The target is a deazaflavin-dependent nitroreductase from Mycobacteriaceae: MTELNDPAGFHANVMTQIRETGGADGFFAQFDMLILHTVGAKSGESRQNPMAYQPGEDGGEFYVFASNNGRDTSSAWYHNALAHPEKVSVEIGGDHYPVTVRDVVGEERDRIYARQAERFENFAEYERKTTRVIPVLGLTRVD

The starting design is a 65-residue minibinder: MSLEELILKAILENPEFKDYFKEIMKFVKKMSPEKEKKLLEDFKENPERALLKAIYAIKIVLFNQ

Modelled complex:
């Protein structure tokens, strides 16, 4: 279908489905899904990116992965979130709220990433594709 | 009809998506029985829509994150 070859239409369809179901319906139910809101690092323009997240074990912080399909650079949303961390928010389960942004590093990053790779083989494949340390952002609800 | 057979039928009726069959089945094989049952009903009700939703999910998680 033509929408699958149109990135903007594709993202709009995914975001609509996340907003309608909270990511709990159909094939999406395998993933915990959110819509990340950032502003462009240079432009300051609003950006929205649907993605999977990993709930934290204590329920306070959750994680997103700048995997970029295992390429040697991170996706724009990662750079946007670090450039303007005070303007980052998420849509989860019909709620929209601001979050703090933490760049997770070292052994903590490795444990969180390994947990993701245990559930989703593709994340293990990404680490084999690149020498880049794939970033992990920790997000915590504000308010 | 099994979920695998329904997915295959949907792919055969929409052959532009043939390369997604193996990717979809990777996730189906890891699903809980409860989630598999719900997905089976989705494919019974509207196979083309169910297929497209699966493809959207796979592309987001694998290619656009």

The site centers on the target's Phe27, Phe28 and Phe31, flanked by Leu4, Phe10 and Val14, a strand segment from Pro50 to Ala52, and the region around Phe120. The binder lays its fourth helix across this largely nonpolar surface, while its second and third helices close around target Phe27. All structures and outcomes here are computed rather than measured, so read every effect on binding as a prediction.

## Step 1: Leu62→Phe

The predicted effect of Leu62→Phe on binding is neutral. Near the end of the fourth helix, the leucine rests against target Asn122, with its backbone hydrogen-bonded to Tyr126. Phenylalanine keeps both interactions and also reaches target Phe31, Phe120 and Phe123. The added aromatic contact brings no clear gain, and the starting design remains the current lead.

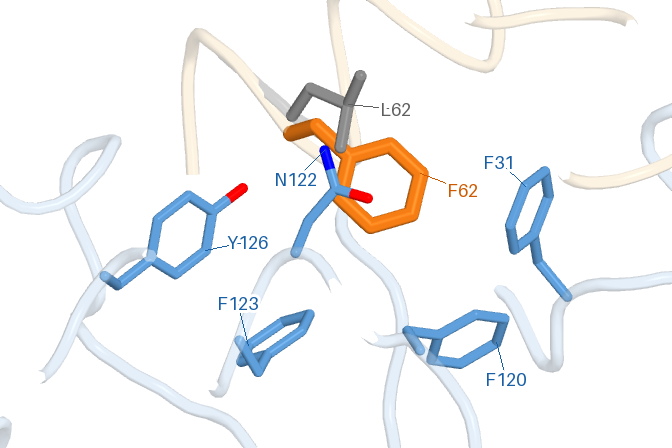
Leu62→Phe, with the old side chain gray, the new one orange, and target Phe31, Phe120, Asn122, Phe123 and Tyr126 blue. These views use one predicted model apiece and draw its polar contacts as dashes; the description keeps to bonds found in a majority of the models.

## Step 2: Phe27→Thr, Lys53→Asn, Ala57→Tyr

With Phe27→Thr, Lys53→Asn and Ala57→Tyr, predicted binding weakens. Binder Phe27 and Ala57 originally meet the target's phenylalanine cluster, and Lys53 lies against target Gln17. The variant cannot be placed reliably. Tyrosine may be too large for the space alanine occupies, but the changes are not separated, and none is kept.

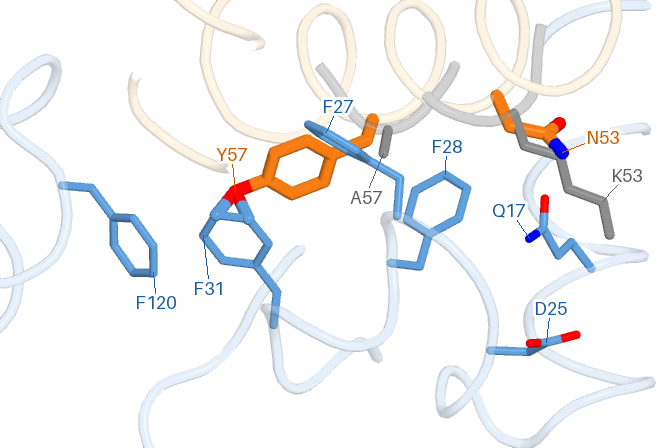
Ala57→Tyr and Lys53→Asn, with target Gln17, Phe27, Phe28 and Phe31.

## Step 3: Phe17→Ile, Met31→Gln, Ile58→Asn

If the binder takes on Phe17→Ile, Met31→Gln and Ile58→Asn, its engagement is expected to be severely impaired. Binder Phe17 covers target Met1 and Leu4, while binder Met31 and Ile58 both touch target Phe27. Surrounding that ring with polar amides plausibly costs hydrophobic burial, though there is no dependable model of the new complex. The current lead stays.

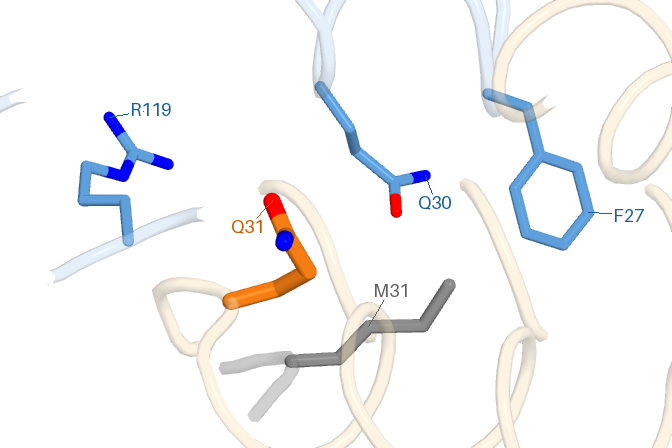
Met31→Gln, with target Phe27, Gln30 and Arg119.

## Step 4: Leu39→Lys

Modeled here is Leu39→Lys, and it appears to impair binding greatly. This third-helix leucine sits against target Gly26 and Phe27. With lysine, the binder's placement becomes uncertain, perhaps because a charge is poorly tolerated in that nonpolar contact. Leucine is retained.

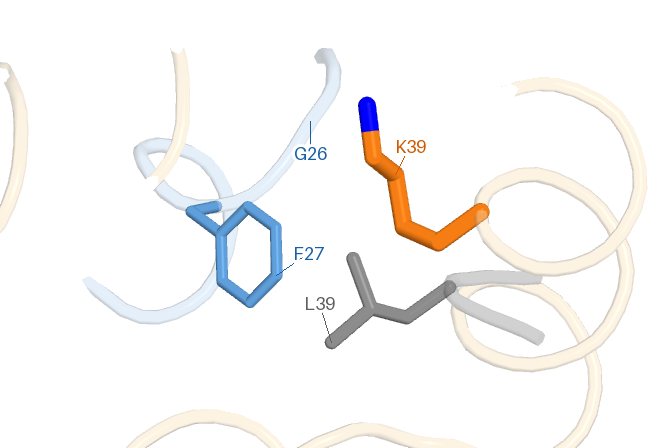
Leu39→Lys, with target Gly26 and Phe27.

## Step 5: Phe17→Tyr

The computed effect of Phe17→Tyr is neutral. This loop residue still covers target Met1 and Leu4, and now hydrogen-bonds to the Met1 backbone. Such a bond may do little more than replace one to water, and the change is set aside.

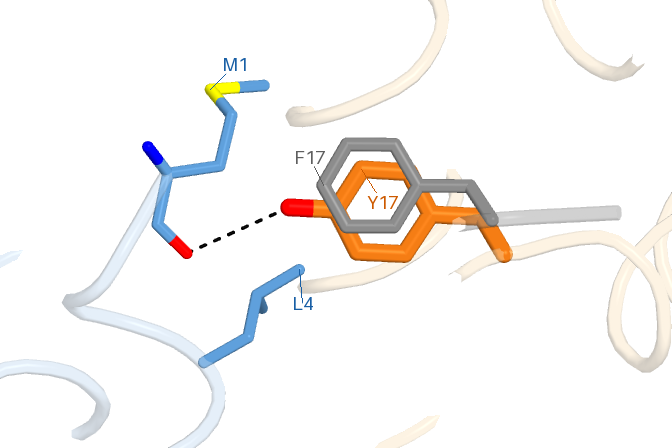
Phe17→Tyr, with target Met1 and Leu4.

## Step 6: Lys53→Gln, Ile60→Phe, Phe63→Gln

With Lys53→Gln, Ile60→Phe and Phe63→Gln, predicted binding holds steady. Binder Gln53 gains hydrogen bonds to target Gln17 and the Phe27 backbone, and binder Gln63 makes a backbone bond with target Asn69. Position 60, however, trades target Val14 and Pro50 for Leu4. Gains and losses may cancel, and the current lead stands.

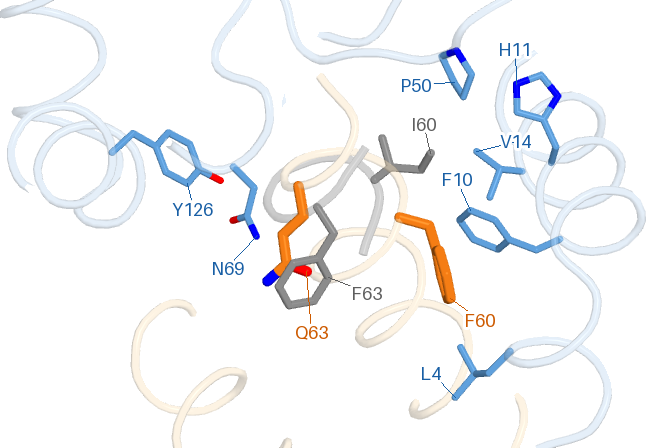
Ile60→Phe and Phe63→Gln, with target Leu4, Phe10, Val14, Pro50 and Asn69.

## Step 7: Lys26→Met, Lys53→Asn, Tyr56→Gln

If the binder takes on Lys26→Met, Lys53→Asn and Tyr56→Gln, its engagement is predicted to be enhanced. Where lysine merely leans on target Gln17, binder Asn53 hydrogen-bonds to it and to the target's Phe27 backbone. Binder Gln56 gives up tyrosine's broad spread, keeps target Phe10 and also bonds to Gln17. Both amides touch target Phe28.

Position 26 goes from no steady contact to grazing target Glu121, so the polar network seems the likelier explanation, although no change is isolated. This design becomes the current lead.

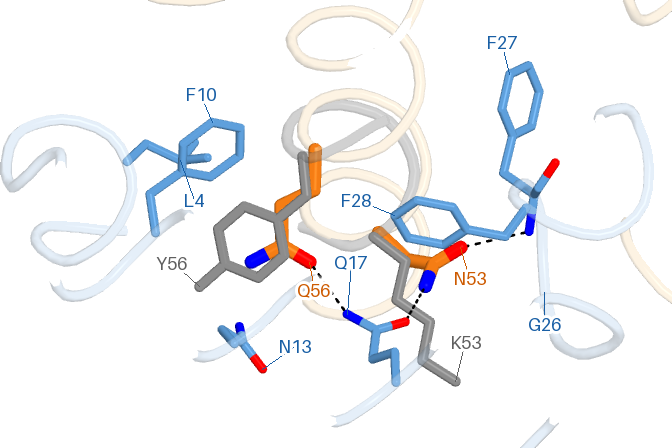
Tyr56→Gln and Lys53→Asn, with target Phe10, Gln17, Phe27 and Phe28.

## Step 8: Phe27→Val

The change modeled is Phe27→Val in the binder's second helix, and it appears to enhance binding greatly. The old ring meets target Phe27, Phe31 and Phe120; valine meets target Phe27, Gln30 and Phe31. That modest exchange hardly explains so large a gain, though a compact side chain may let the helix seat more comfortably. Valine is carried forward.

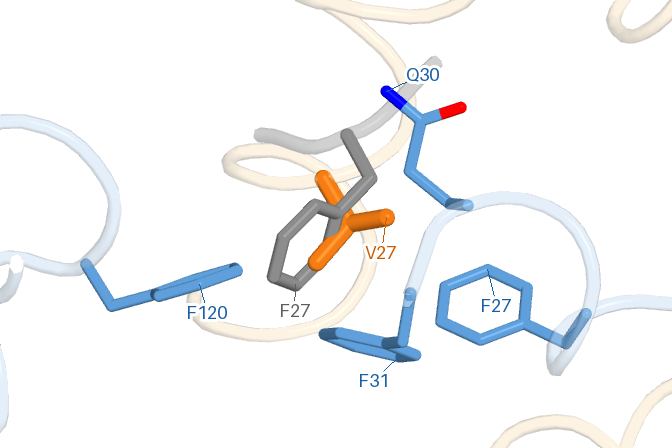
Binder Phe27→Val, with target Phe27, Gln30, Phe31 and Phe120.

## Step 9: Met31→Gln, Val61→Gly

The predicted effect of Met31→Gln with Val61→Gly is strongly negative. Binder Val61 fills the space against target Phe31, Met33 and Ala52, which glycine only skims, and binder Gln31 loses target Phe27. Glycine probably leaves a cavity and loosens the helix, but the glutamine may contribute too. Both are dropped.

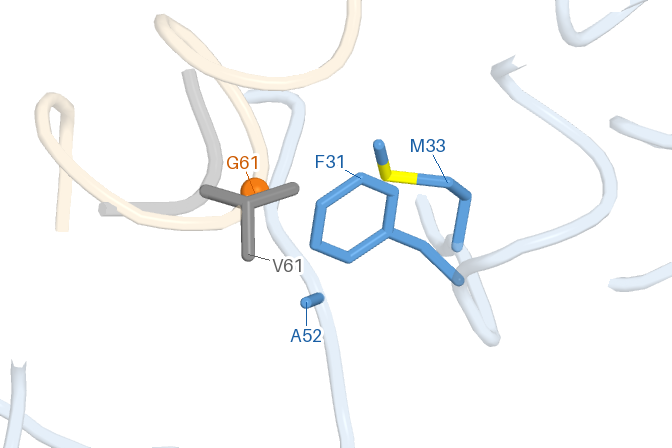
Val61→Gly, with target Phe31, Met33 and Ala52.

## Step 10: Phe17→Met, Val27→Phe

With Phe17→Met and Val27→Phe, computed binding weakens. Binder Met17 preserves the contact with target Leu4, while the restored ring exchanges target Gln30 for Phe120. Given step 8, the returning bulk is the likely cause, although methionine's share is unknown. The current lead is unchanged.

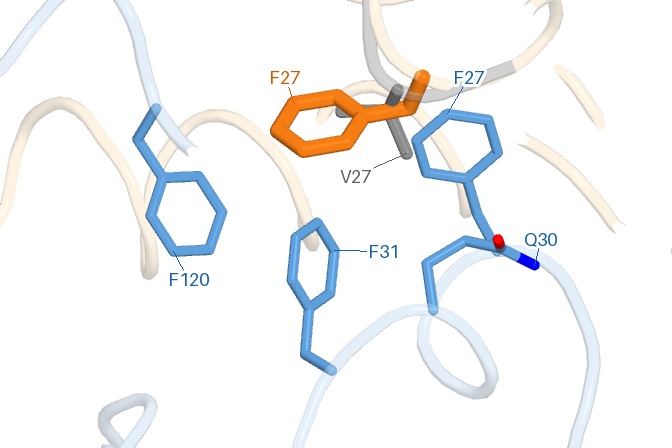
Binder Val27→Phe, with target Phe27, Gln30, Phe31 and Phe120.

## Step 11: Leu62→Phe, Phe63→Arg

If the binder takes on Leu62→Phe and Phe63→Arg, its engagement is expected to be enhanced. Binder Phe62 again extends to target Phe31, Phe120 and Phe123. Position 63 leaves target Asn69 and bonds through its own backbone to target Arg71. Since Leu62→Phe alone is neutral in the starting design, the gain may come from the arginine, the pairing, or the intervening changes. Both join the current lead.

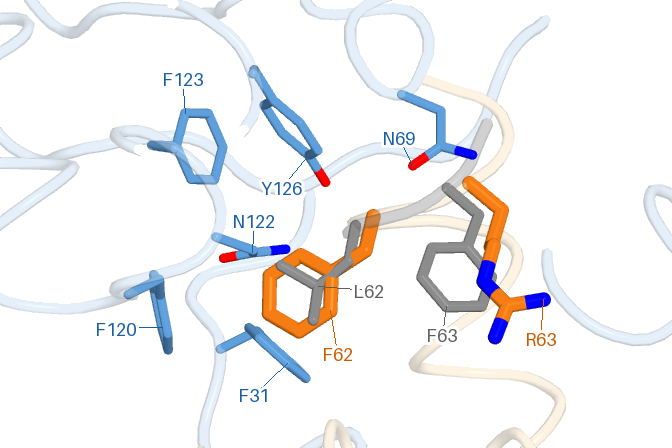
Leu62→Phe and Phe63→Arg, with target Phe31, Asn69, Phe120 and Phe123.

## Step 12: Met31→Ile, Ile55→Val

Modeled together, Met31→Ile and Ile55→Val appear to enhance binding. Binder Ile31 withdraws from target Phe27 and only brushes Gln30, while binder Val28 now meets that ring. Binder Val55 holds target Leu4 as isoleucine does. The contacts offer no clear explanation beyond subtle repacking, and both changes are kept.

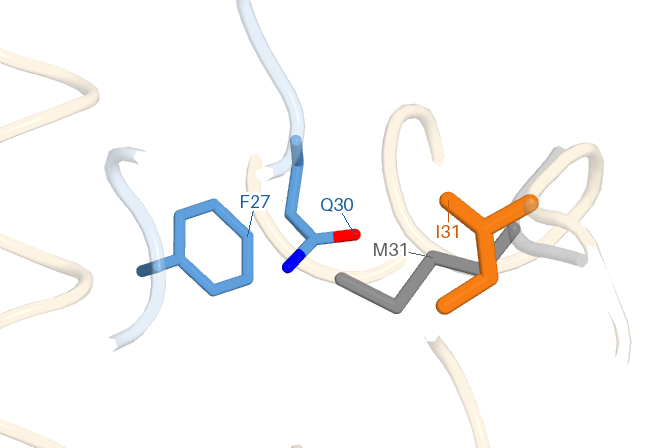
Met31→Ile, with target Phe27 and Gln30.

## Step 13: Ile60→His, Gln65→Met

The computed effect of Ile60→His with Gln65→Met is strongly negative. Binder Ile60 nestles among target Phe10, Val14 and Pro50, and the terminal Gln65 hydrogen-bonds to the target backbone at Ala52 and Phe65. Methionine lacks the amide for those bonds, and histidine may fit the pocket poorly. Without a trustworthy placement both explanations are tentative, and neither change is kept.

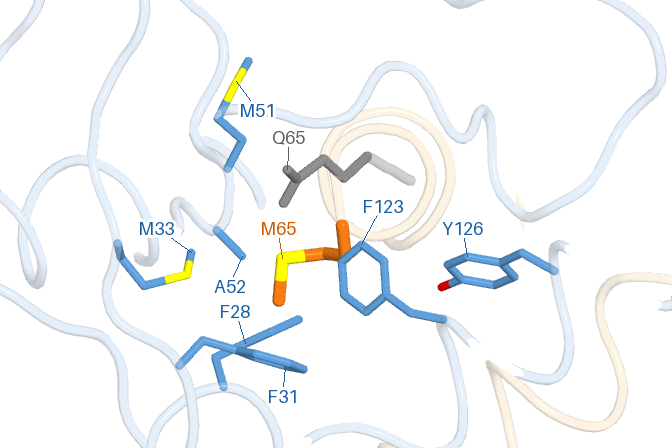
Gln65→Met, with target Met33, Met51, Ala52 and Tyr126.

## Step 14: Leu39→Ala, Glu48→Phe, Ala54→Phe

With Leu39→Ala, Glu48→Phe and Ala54→Phe, predicted binding weakens sharply. Position 39 loses target Phe27 and Gln30, and position 48 loses target Met1. Binder Phe54 still touches target Phe27, but its bulk may shift the helix, consistent with binder Gln56 losing its bond to target Gln17. The individual costs are unresolved, and the current lead stays.

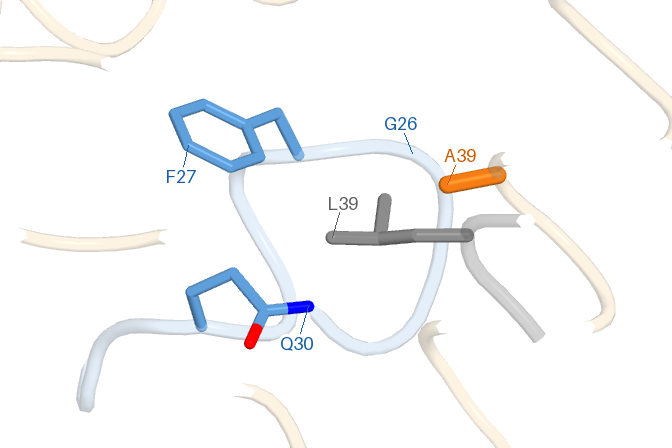
Leu39→Ala, with target Gly26, Phe27 and Gln30.

## Step 15: Lys59→Glu, Asn64→Arg

If the binder takes on Lys59→Glu and Asn64→Arg, its engagement is predicted to be preserved. Glutamate cannot donate lysine's hydrogen bond to the target's Leu4 backbone, but binder Arg64 takes over that bond and touches target Phe10. This may compensate, even as binder Phe17, Leu52 and Val55 lose target Leu4. The pair is not adopted.

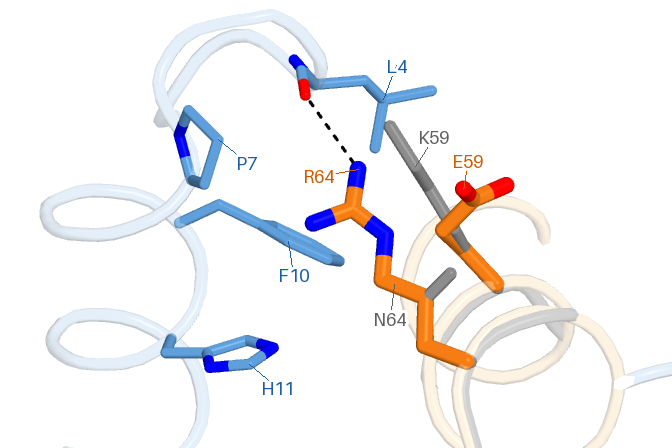
Asn64→Arg and Lys59→Glu, with target Leu4, Pro7, Phe10 and His11.

## Step 16: Ile60→Thr

Here the model carries Ile60→Thr, which appears to leave binding unaffected. Threonine keeps target Val14 and Pro50 and swaps Phe10 for Phe28. Its branched shape resembles isoleucine's, suggesting that some polarity is acceptable if the side chain fits. The current lead keeps isoleucine.

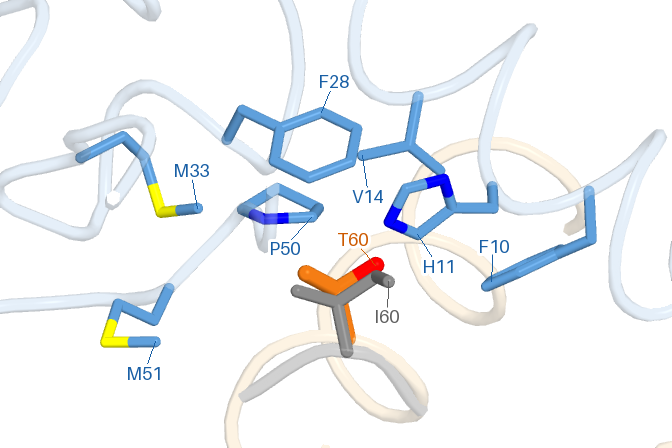
Ile60→Thr, with target Phe10, Val14, Phe28 and Pro50.

## Step 17: Lys59→Phe, Asn64→Tyr

The predicted effect of Lys59→Phe with Asn64→Tyr is negative. Binder Phe59 lies against target Pro7 and Phe10 but cannot bond to the Leu4 backbone, and position 64 loses its backbone bond to target Ser75. Unlike in step 15, nothing replaces the bond to Leu4, which may explain the decline. Both changes are discarded.

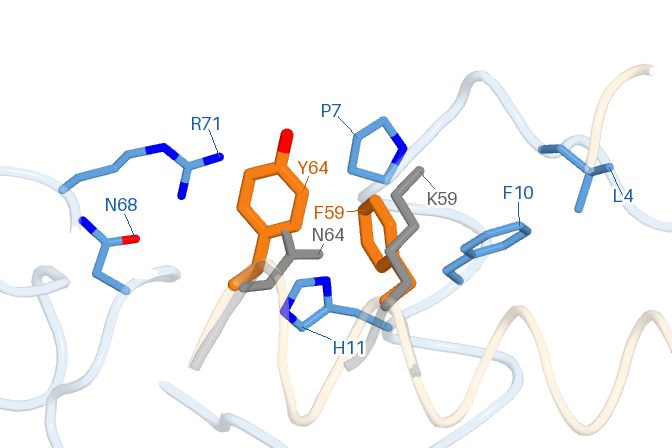
Lys59→Phe and Asn64→Tyr, with target Leu4, Pro7, Phe10, Asn68 and Arg71.

## What the target wants

The best design comes from step 12 and is predicted to bind far better than the start: MSLEELILKAILENPEFKDYFKEIMMVVKKISPEKEKKLLEDFKENPERALLNAVQAIKIVFRNQ

It carries Lys26→Met, Phe27→Val, Met31→Ile, Lys53→Asn, Ile55→Val, Tyr56→Gln, Leu62→Phe and Phe63→Arg.

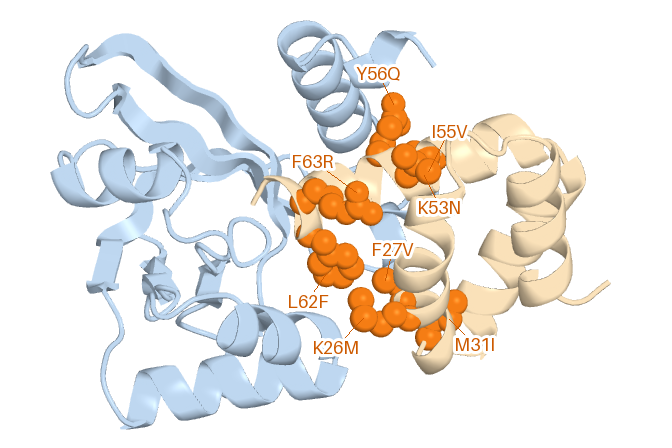
The final complex, with the target pale blue, the binder pale orange, and side chains that differ from the start as orange spheres.

The predictions favor an aliphatic collar around target Phe27, built from binder Ile24, Val27, Val28, Leu39, Ala54, Ala57 and Ile58. The cleanest evidence is the preference for valine over phenylalanine at 27 and leucine over lysine at 39. Along the fourth helix, the favored arrangement has a branched side chain at 60, valine at 61 and, in company with Arg63, a phenylalanine at 62 reaching toward target Phe120 and Phe123.

Around this core, the models favor well-placed polar groups: binder amides at 53 and 56 for target Gln17, a donor such as binder Lys59 for the target's Leu4 backbone, and binder Gln65 for the backbone of the target's strands.

They argue against lysine at binder position 39 and, less certainly because the changes come in groups, against large rings at 54 or 57, asparagine at 58, glycine at 61 and loss of the amide at 65. Extra contact alone does not reliably improve predicted binding, so choose side chains that fit the available space and preserve the hydrogen bonds around it.